Substitutions in an antibody Fv against a plant ubiquitin-like domain

The starting design is an antibody Fv modelled against the ubiquitin-like domain of phosphatidylinositol 4-kinase gamma 4 from Arabidopsis thaliana.

Target sequence: TIMIYLTLPGSVIPMRVLESDSIESVKLRIQSYRGFVVRNQKLVFGGRELARSNSNMRDYGVSEGNILHLVLKLSDLQ

Starting design: VH: QVQLVQSGAEVKKPGASVKVSCKASGYTSLNYTINWMRQAPGQGLEWMGWILARGGLTTYADKFQGRVTFTLDTSISTAYMELSRLRSDDTAVYYCARPERSERYLAYWGQGTLVTVSS VL: DVVMTQSPLSLPVTLGQPASISCRSSQSLLDYDGDNMLHWYLQKPGQSPQLLIYLASNRASGVPDRFSGSGSGTDFTLKISRVEAEDVGVYYCMQSLQEPITFGQGTKLEIK

The two are predicted to dock like this:
């Protein structure tokens, strides 16, 4: 596994992932852990959205210690 | 071999601020957190938060939010903890500690810095 | 917050006898990898805490094999098979599953 850090307003979530984990599986774990619905999650790394749900962390170059930004879609910003 | 060396003891008056340094010796990657704890006399350990050595991302325990600031000077491998608006119940030994790499258990501890807050 | 509860808080032990310290968490400490994010530290008199056991059962480098850790989920135990004079101090369990990182209250081990 590798350690990544998810940032969101007022919070940082350390999370261990496999480089082979899909974007979808990571979002499902975030939903399970914090309740944010998958379709409302936007993960950003290096200024790019990790938009291809079936691609894996390695495909986007995510590695040990990287910081990803979790952006929640406007409908969850109440 | 990783060693964490902290700055010396401080005596402060209520309302003042204190800044404690924590210098890491030996080369290490930047994929670790520097954690800060304190221990009041005769009491247990209390986590104050951490700063990620890579990029300076911080997390503070709610109790200290708004009074504590963690910073880094990577050029001299030194982390800092500044606690403001000191009260007598802030009297404690302050520790920095870090894991091996990105692990989540604290393998290396500084020697501690006694901060005494008294009128 | 995850509340960590240790027992006993005071542990007088006869030299050479076994000792056992319990740590209970208010919620499971299993990570998604199946690792128990529970660690044990010893703070000897006048010293900084030092890591003894990580991930519930792994001895840190240099820690004698008379120290062992066990447990999973919410229930954890640190055992010392034969207490030596150098084992005196305060033992803490610590969880690192989620922030805020929290410690047990400490168990003071003394030779009686």
């Amino acid at each position: 596994t590798i350690m990544i850090y998810l940032t969101l307003p007022g919070s940082v979530i350390p999370m261990r992932v496999l480089e082979s984990d899909s974007i979808e599986s990571v979002k499902l774990r975030i939903q399970s852990y914090r309740g944010f619905v998958v379709r409302n999650q936007k993960l950003v790394f290096g200024g790019r959205e990790l938009a291809r749900s079936n691609s894996n962390m390695r495909d986007y170059g995510v590695s040990e210690g990287n910081i990803l930004h979790l952006v929640l879609k406007l409908s969850d910003l109440q | 071999q990783v060693q964490l060396v902290q700055s010396g003891a401080e005596v402060k008056k209520p309302g003042a601020s204190v800044k404690v340094s924590c210098k890491a010796s030996g080369y290490t990657s930047l994929n670790y957190t520097i954690n800060w704890m304190r221990q009041a006399p005769g009491q247990g350990l209390e986590w104050m938060g951490w700063i990620l050595a890579r990029g300076g991302l911080t997390t503070y325990a709610d109790k200290f939010q708004g009074r504590v600031t963690f910073t880094l000077d990577t050029s001299i491998s030194t982390a800092y903890m500044e606690l403001s608006r000191l009260r007598s119940d802030d009297t404690a030994v302050y520790y920095c500690a870090r894991p091996e790499r990105s692990e989540r258990y604290l393998a290396y501890w500084g020697q501690g810095t006694l901060v005494t807050v008294s009128s | 917050d995850v509340v960590m509860t240790q027992s006993p808080l005071s542990l007088p032990v006869t030299l050479g006898q076994p000792a056992s310290i319990s740590c209970r968490s208010s919620q499971s400490l299993l990570d998604y990898d199946g690792d128990n994010m529970l660690h044990w530290y010893l703070q000897k008199p006048g010293q900084s805490p030092q890591l003894l056991i990580y991930l519930a059962s792994n001895r840190a480098s240099g820690v004698p094999d008379r120290f062992s850790g066990s447990g999973s989920g919410t229930d954890f135990t640190l055992k010392i098979s034969r207490v030596e004079a150098e084992d005196v101090g305060v033992y803490y369990c610590m969880q690192s599953l989620q922030e805020p990182i929290t410690f047990g209250q400490g168990t003071k081990l003394e030779i009686k």

Numbering is sequential along each chain. CDR-H2 lies across the target's strand residues Tyr5, Thr7, Val12 and Ile67, CDR-H3 meets its Met3, Pro14, Arg16 and Glu64, and CDR-L1 reaches its helix at Arg29. All structures and changes in binding here are computed rather than measured. Each variant is built on the baseline, the best design so far.

1. Is predicted binding increased, decreased or unchanged by heavy-chain L52F and R104Y with light-chain Y32N? Leu52 rests on target Tyr5 and Ile67, Arg104 on target Met3 and Pro14, and Tyr32 on target Arg29. Predicted binding decreases. The variant cannot be placed reliably, so contacts offer no explanation.

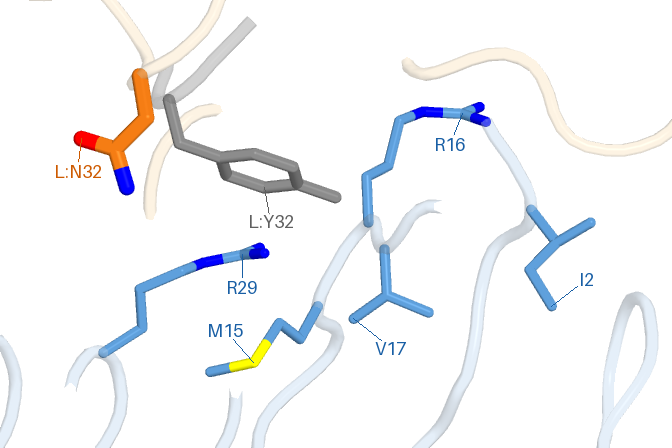
Light-chain Y32N is overlaid on the baseline pose, with the old side chain gray, the new one orange and target residues, including Arg16 and Arg29, blue. The close-ups each come from a single predicted structure, whose polar contacts are dashed; the description keeps to bonds found in a majority of the models.

2. Is a variant with heavy-chain W50G and S102Y and light-chain D31W expected to bind better or worse? Trp50 covers target Tyr5 and Val12, Ser102 touches target Met3 and hydrogen-bonds to Arg16 and Glu64, and Asp31 has no steady partner. Worse, in the prediction. No dependable pose emerges, though removing a large aromatic ring from the strands could plausibly cost packing.

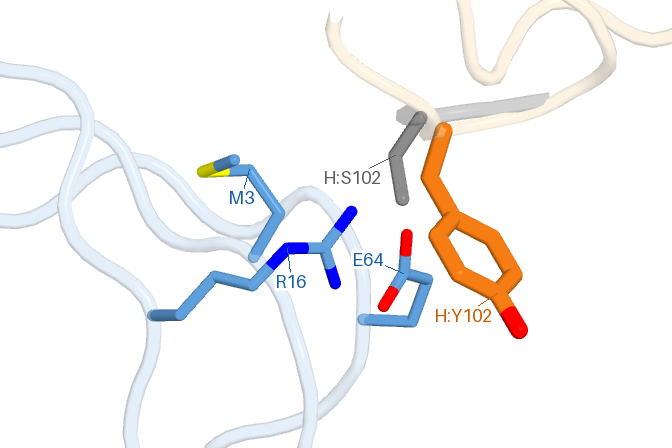
Heavy-chain S102Y is overlaid on the baseline pose beside target Met3, Arg16 and Glu64.

3. In the model, will heavy-chain L52I and light-chain Y32D let the binder engage more strongly? Leu52 sits against target Tyr5 and Ile67, and Tyr32 against target Arg29. No, it is expected to engage less strongly. Its placement is uncertain, and either the altered branching or the lost ring might be responsible.

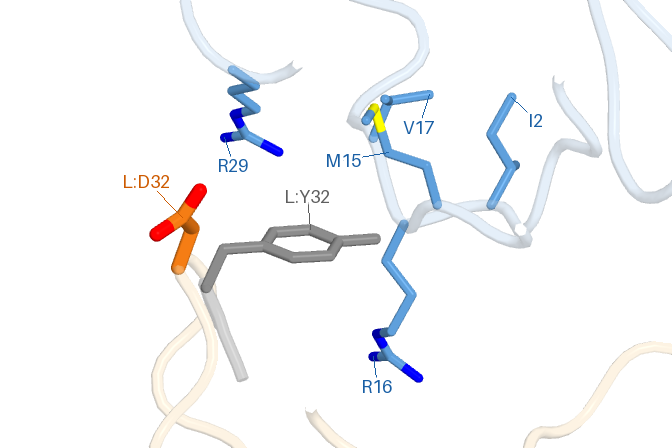
Light-chain Y32D is shown with target Met15, Arg16, Val17 and Arg29.

4. Is computed binding gained or reduced with heavy-chain R54K and T58Y and light-chain S96D? Arg54 grazes target Glu64 through Ile67, Thr58 grazes target Val12, and Ser96 makes no lasting contact. A large gain is predicted, and all three enter the baseline.

The new side chains have little or no contact themselves. Elsewhere, heavy-chain Thr33 gains target Tyr5, Trp50 gains target Pro14 and Asn31 loses target Glu64. Heavy-chain Ser102 trades target Met3 and Arg16 for a hydrogen bond to the Thr1 backbone. This suggests a resettled interface, with no single substitution to credit.

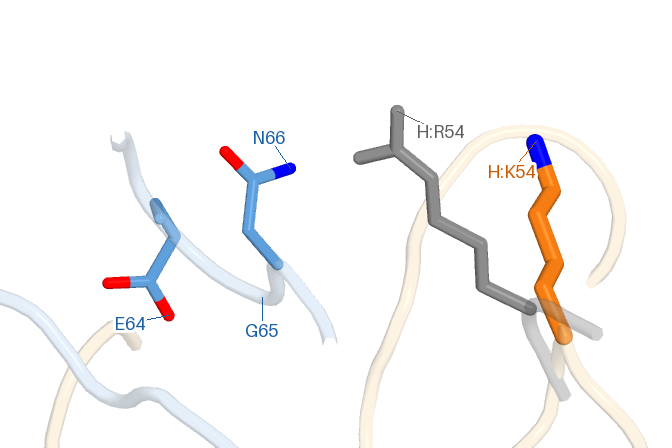
Heavy-chain R54K is shown with target Glu64, Gly65 and Asn66.

5. Do heavy-chain L57T and R101Q with light-chain L55P leave modelled affinity intact? Leu57 lies on target Thr7, Val12 and Ile67, while Arg101 brushes target Glu64 and Leu55 brushes target Arg16. No, predicted affinity drops sharply. Without a trustworthy pose, lost hydrophobic cover and a proline-distorted loop remain guesses.

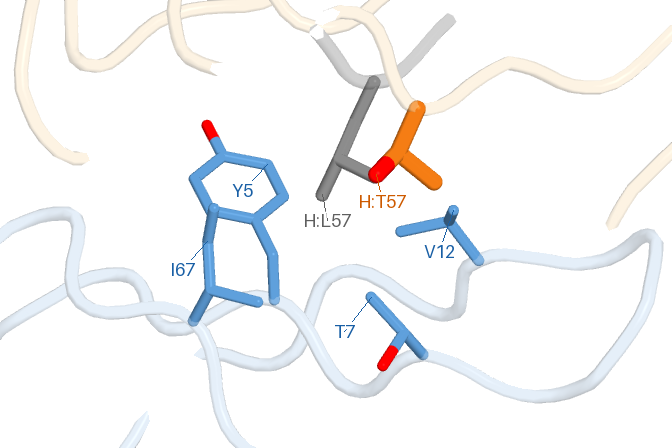
Heavy-chain L57T is shown with target Tyr5, Thr7, Val12 and Ile67.

6. Does combining heavy-chain S102D and R104Y with light-chain D31S improve computed binding, or is it a liability? Ser102 hydrogen-bonds to target Thr1 and Glu64, Arg104 contacts target Met3 and Pro14, and Asp31 now forms a salt bridge with target Arg16. It is a major predicted liability. The pose is unresolved, but an acid near target Glu64 and one fewer near Arg16 could both hurt.

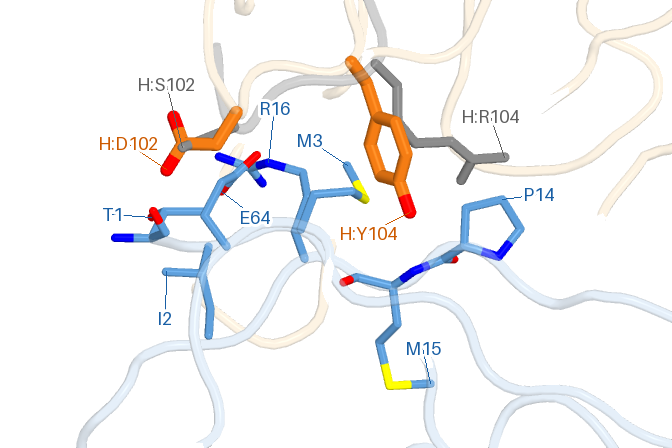
Heavy-chain S102D and R104Y are overlaid on the baseline pose near target Thr1, Met3, Pro14 and Glu64.

7. How do heavy-chain W50I and R104Y affect predicted binding? Trp50 spans target Tyr5, Val12 and Pro14, and Arg104 meets target Met3 and Pro14. Computed binding decreases greatly. Ile50 keeps only Pro14. Tyr104 contacts target Met3, Met15 and Arg16 and hydrogen-bonds to the Arg16 backbone, while heavy-chain Thr59 bonds to the target's Val12 backbone. These additions may fail to replace the broad tryptophan ring, although neither substitution is tested alone.

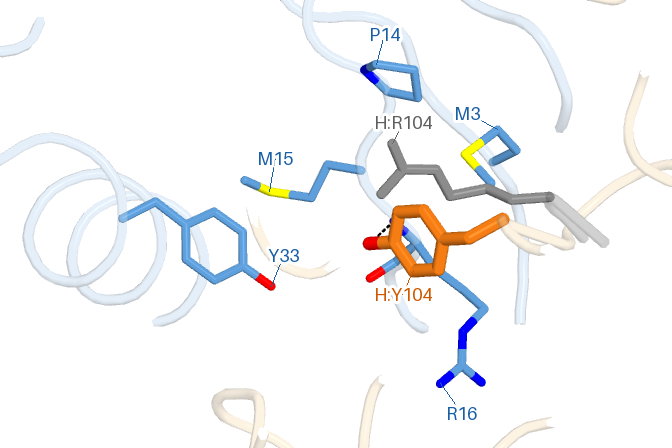
Heavy-chain R104Y is shown with target Met3, Pro14, Met15 and Arg16.

8. Is the heavy-chain S102G variant predicted to bind better or worse than the baseline? Ser102 sits against target Thr1 and Ile2, hydrogen-bonding to Thr1 and Glu64. Better; computed binding improves, and the substitution is kept. Gly102 bonds to both Thr1 and Glu64 through its backbone. Heavy-chain Asn31 and Arg101 settle on target Glu64, and heavy-chain Lys54 bonds to the backbone of target Gly65. Glycine's small size and flexibility probably allow a closer fit.

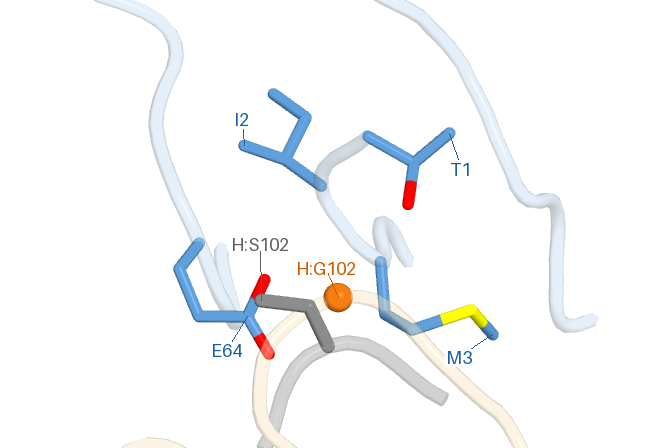
Heavy-chain S102G is shown with target Thr1, Ile2, Met3 and Glu64.

9. Is light-chain D33E expected to make the binder hold the target more strongly? Asp33 forms a salt bridge with target Arg29. No, about as strongly in the model, so the baseline stands. The longer Glu33 loses that bridge, touches target Leu18 and approaches the like-charged Asp21. Heavy-chain Glu103 and light-chain Asp35 gain packing against target Arg16, which may compensate.

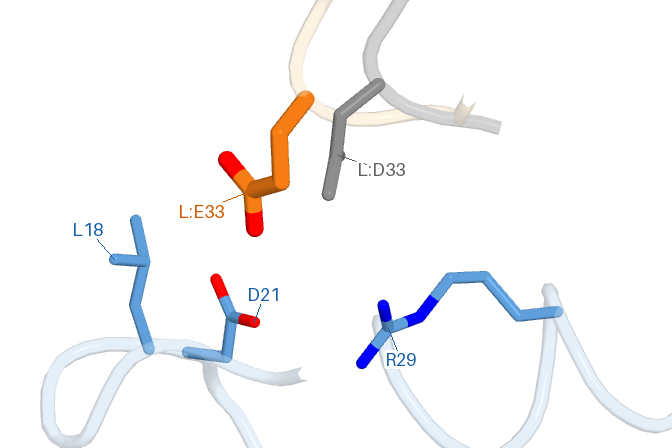
Light-chain D33E is shown with target Leu18, Asp21 and Arg29.

10. Is modelled binding gained or reduced with heavy-chain N31R, E103T and R104K? Asn31 contacts target Glu64 and Gly65, Glu103 bonds to target Thr1 and pairs with Arg16, and Arg104 lies on target Met3 and Pro14. Neither; predicted binding is about the same, and none is kept. Arg31 and Thr103 only skim the target, and Lys104 retains Met3. Heavy-chain Tyr32 gains target Glu64, but heavy-chain Lys54 and Leu57 lose contacts. The thinner interface does not explain the even result.

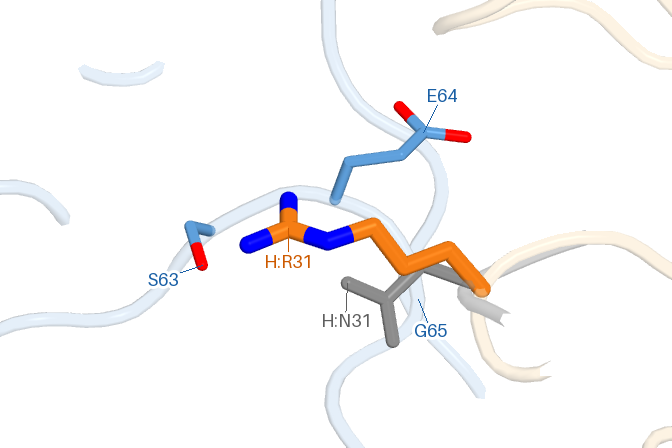
Heavy-chain N31R is shown with target Ser63, Glu64 and Gly65.

11. Is predicted affinity left intact by heavy-chain T33K, G102Y and R104W? Thr33 touches target Tyr5, Gly102 bonds to target Thr1 and Glu64, and Arg104 contacts target Met3 and Pro14. No, modelled affinity falls steeply. No convincing pose is found, though three larger side chains could crowd the interface.

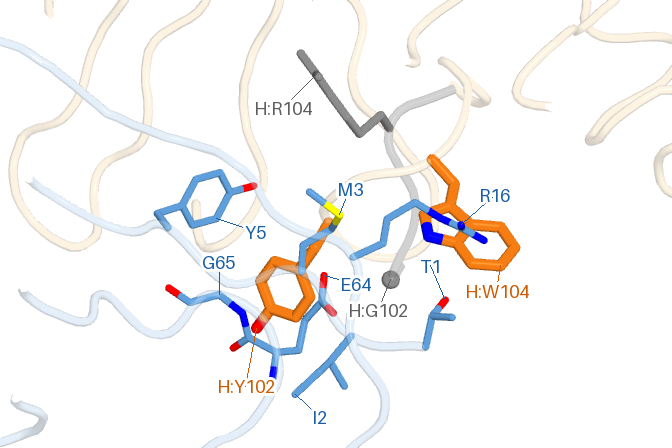
Heavy-chain G102Y and R104W are overlaid on the baseline pose near target Thr1, Met3, Arg16 and Glu64.

12. Is heavy-chain G102S with light-chain D33T and D35S an improvement or a liability? Gly102 bonds to target Thr1 and Glu64, while Asp33 and Asp35 pair with target Arg29 and Arg16 respectively. It is predicted to be a serious liability. Ser102 touches target Ile2 without glycine's hydrogen bonds, both salt bridges vanish, and heavy-chain contacts with target Glu64 and Gly65 are lost. New bonds from light-chain Tyr32 to target Leu18 and Asp21 apparently cannot make up the difference.

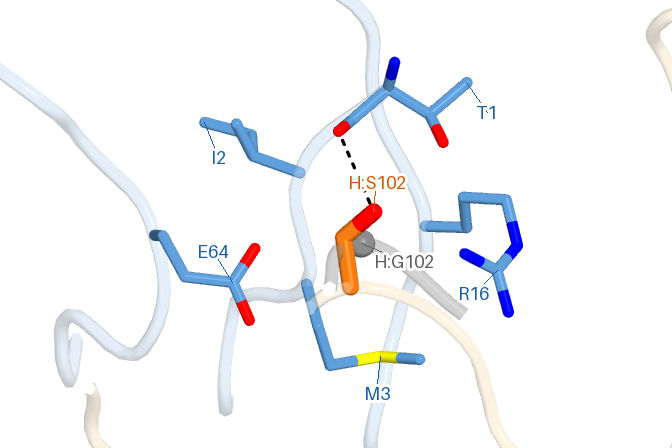
Heavy-chain G102S is shown with target Thr1, Ile2, Arg16 and Glu64.

13. Do heavy-chain K54R and light-chain D35P increase computed binding, decrease it or leave it unchanged? Lys54 bonds to the target's Gly65 backbone and touches Ile67, and Asp35 pairs with target Arg16. Predicted binding is essentially unchanged, and the baseline stays. Both new residues make only glancing contact, and light-chain Asp33 loses its bridge to target Arg29. A new hydrogen bond from light-chain Asp31 to target Tyr33 may partly offset this.

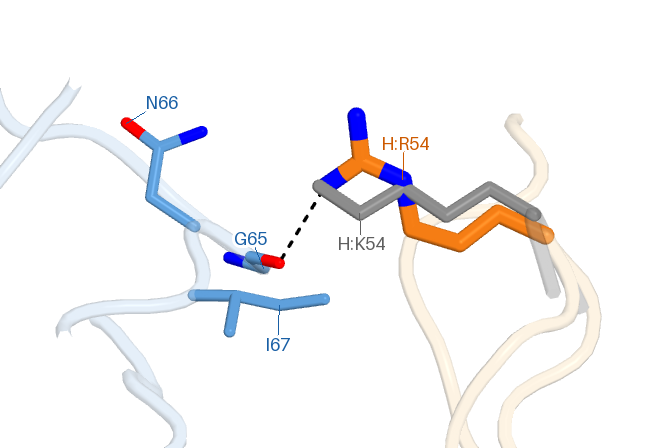
Heavy-chain K54R is shown with target Gly65, Asn66 and Ile67.

14. Is predicted binding better or worse with heavy-chain S29F and K54R? Ser29 has no regular target contact, while Lys54 meets target Gly65 and Ile67. Better, by computation, and both join the baseline. Arg54 makes the same contacts as lysine, and Phe29 has no steady partner. Heavy-chain Tyr32 gains target Glu64 and heavy-chain Arg101 bridges to target Glu19, while some packing on target Gly65 and Tyr5 is lost. Phe29 may reshape CDR-H1, but its effect is not isolated.

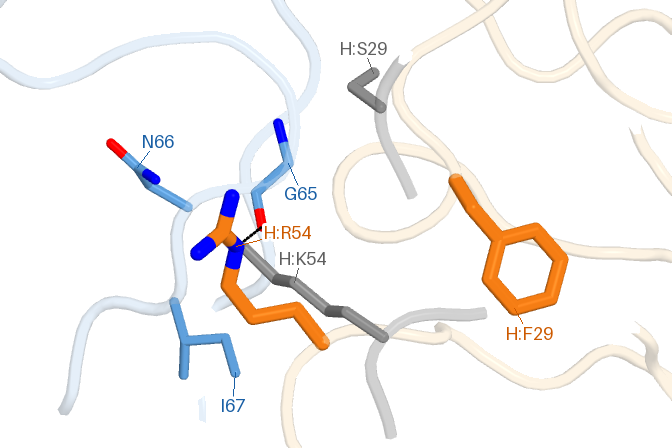
Heavy-chain K54R and S29F are shown with target Gly65, Asn66 and Ile67.

15. Are heavy-chain N31T, T33N and L52N expected to let the binder engage more strongly? Asn31 now skims target Glu64 and Gly65, Thr33 touches target Tyr5, and Leu52 covers target Tyr5 and Ile67. No, far less strongly in the prediction. Thr31 contacts Glu64 and Asn33 hydrogen-bonds to Tyr5, but Asn52 hardly reaches the target and heavy-chain Arg54 leaves Ile67. A polar amide probably suits this hydrophobic patch poorly.

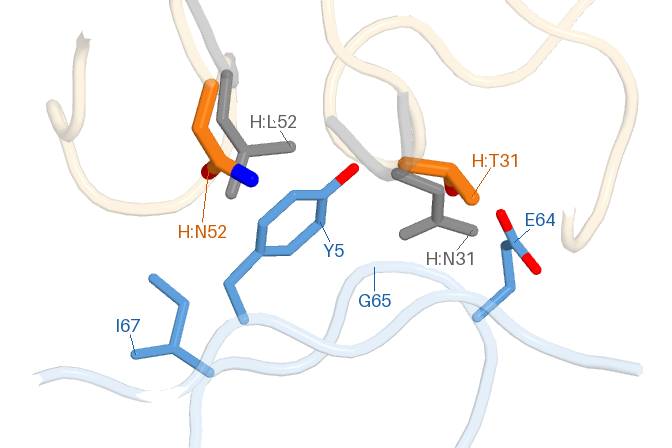
Heavy-chain L52N and N31T are shown with target Tyr5, Glu64, Gly65 and Ile67.

16. Is computed binding gained or reduced with heavy-chain G102H? The Gly102 backbone bonds to target Thr1 and Glu64. Predicted binding is greatly reduced. His102 touches both and hydrogen-bonds to Glu64, yet heavy-chain Tyr32 loses Glu64, and heavy-chain Leu52 and Arg54 lose target Ile67. The ring seems to prop the neighbouring loops away from the target.

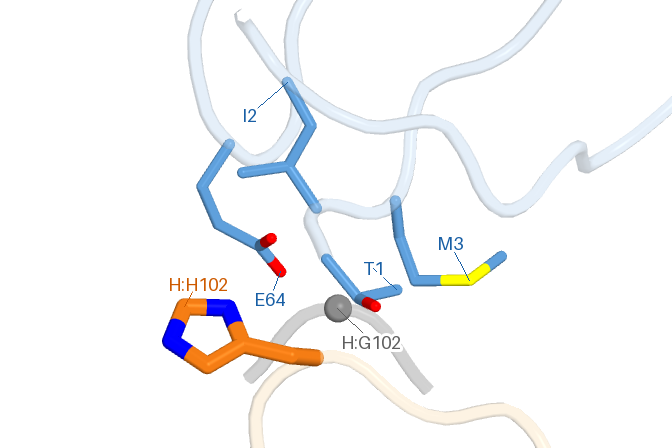
Heavy-chain G102H is shown with target Thr1, Ile2, Met3 and Glu64.

17. Do heavy-chain G55A and G102F leave predicted affinity intact? Gly55 grazes target Ile67, and Gly102 bonds to target Thr1 and Glu64. No, expected affinity drops a long way. The binder's position is unclear, though crowding at 102 would fit the histidine result.

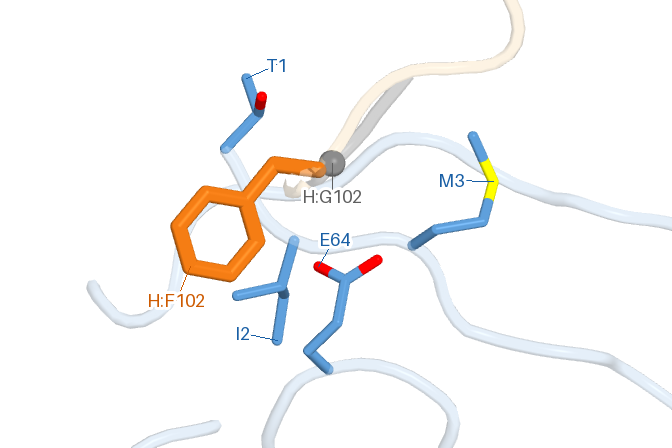
Heavy-chain G102F is overlaid on the baseline pose beside target Thr1, Ile2, Met3 and Glu64.

18. Do heavy-chain T33Y and E103N improve modelled binding, or are they a liability? Thr33 touches target Tyr5, and Glu103 bonds to target Thr1 and forms a salt bridge with Arg16. They are a predicted liability. Tyr33 adds target Pro14, while Asn103 makes only a hydrogen bond to Arg16. Losing this charge is tolerated in variant 10, so the tyrosine's bulk may contribute.

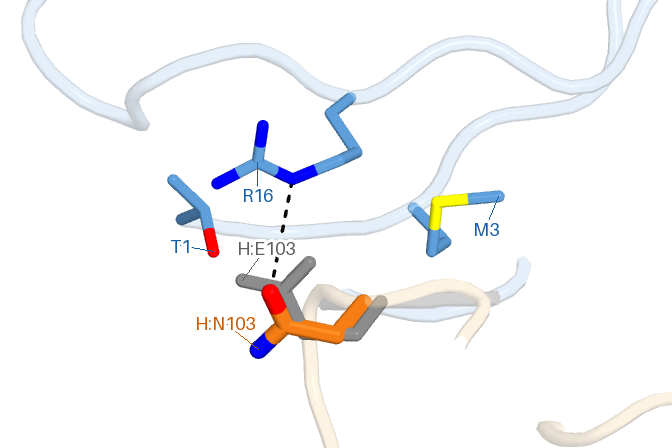
Heavy-chain E103N is shown with target Thr1, Met3 and Arg16.

The best design is variant 14, with a confidently modelled interface and far better predicted binding than the start. It carries heavy-chain S29F, T58Y and S102G and light-chain S96D, with heavy-chain position 54 back at arginine.

Final design: VH: QVQLVQSGAEVKKPGASVKVSCKASGYTFLNYTINWMRQAPGQGLEWMGWILARGGLYTYADKFQGRVTFTLDTSISTAYMELSRLRSDDTAVYYCARPERGERYLAYWGQGTLVTVSS VL: DVVMTQSPLSLPVTLGQPASISCRSSQSLLDYDGDNMLHWYLQKPGQSPQLLIYLASNRASGVPDRFSGSGSGTDFTLKISRVEAEDVGVYYCMQDLQEPITFGQGTKLEIK

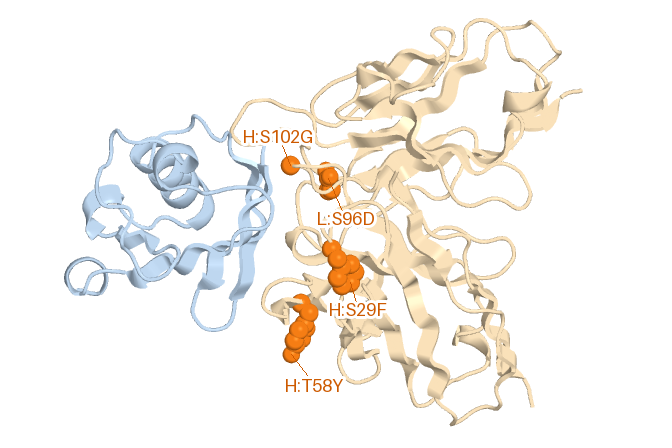
The final complex is shown with the target pale blue, the binder pale orange and side chains that differ from the start as orange spheres.

What does this target want from a binder? The predictions favor hydrophobic cover over its Tyr5, Thr7, Val12, Pro14 and Ile67, supplied by aromatic heavy-chain Trp50 and aliphatic Leu52 and Leu57, with compact Thr33 alongside. They favor glycine at heavy-chain 102, whose backbone meets target Thr1 and Glu64. They also favor complementary charges: heavy-chain Glu103 and light-chain Asp31 and Asp35 around target Arg16, light-chain Asp33 at target Arg29, and heavy-chain Arg101 at target Glu19, although several of these bridges appear dispensable. Light-chain Tyr32 lays a ring against the target helix.

The clearest thing to avoid is bulk at heavy-chain 102. On the weaker evidence of combined substitutions, the predictions also disfavor smaller or polar residues at heavy-chain 50, 52 and 57, aromatics at heavy-chain 104, and loss of the ring at light-chain 32.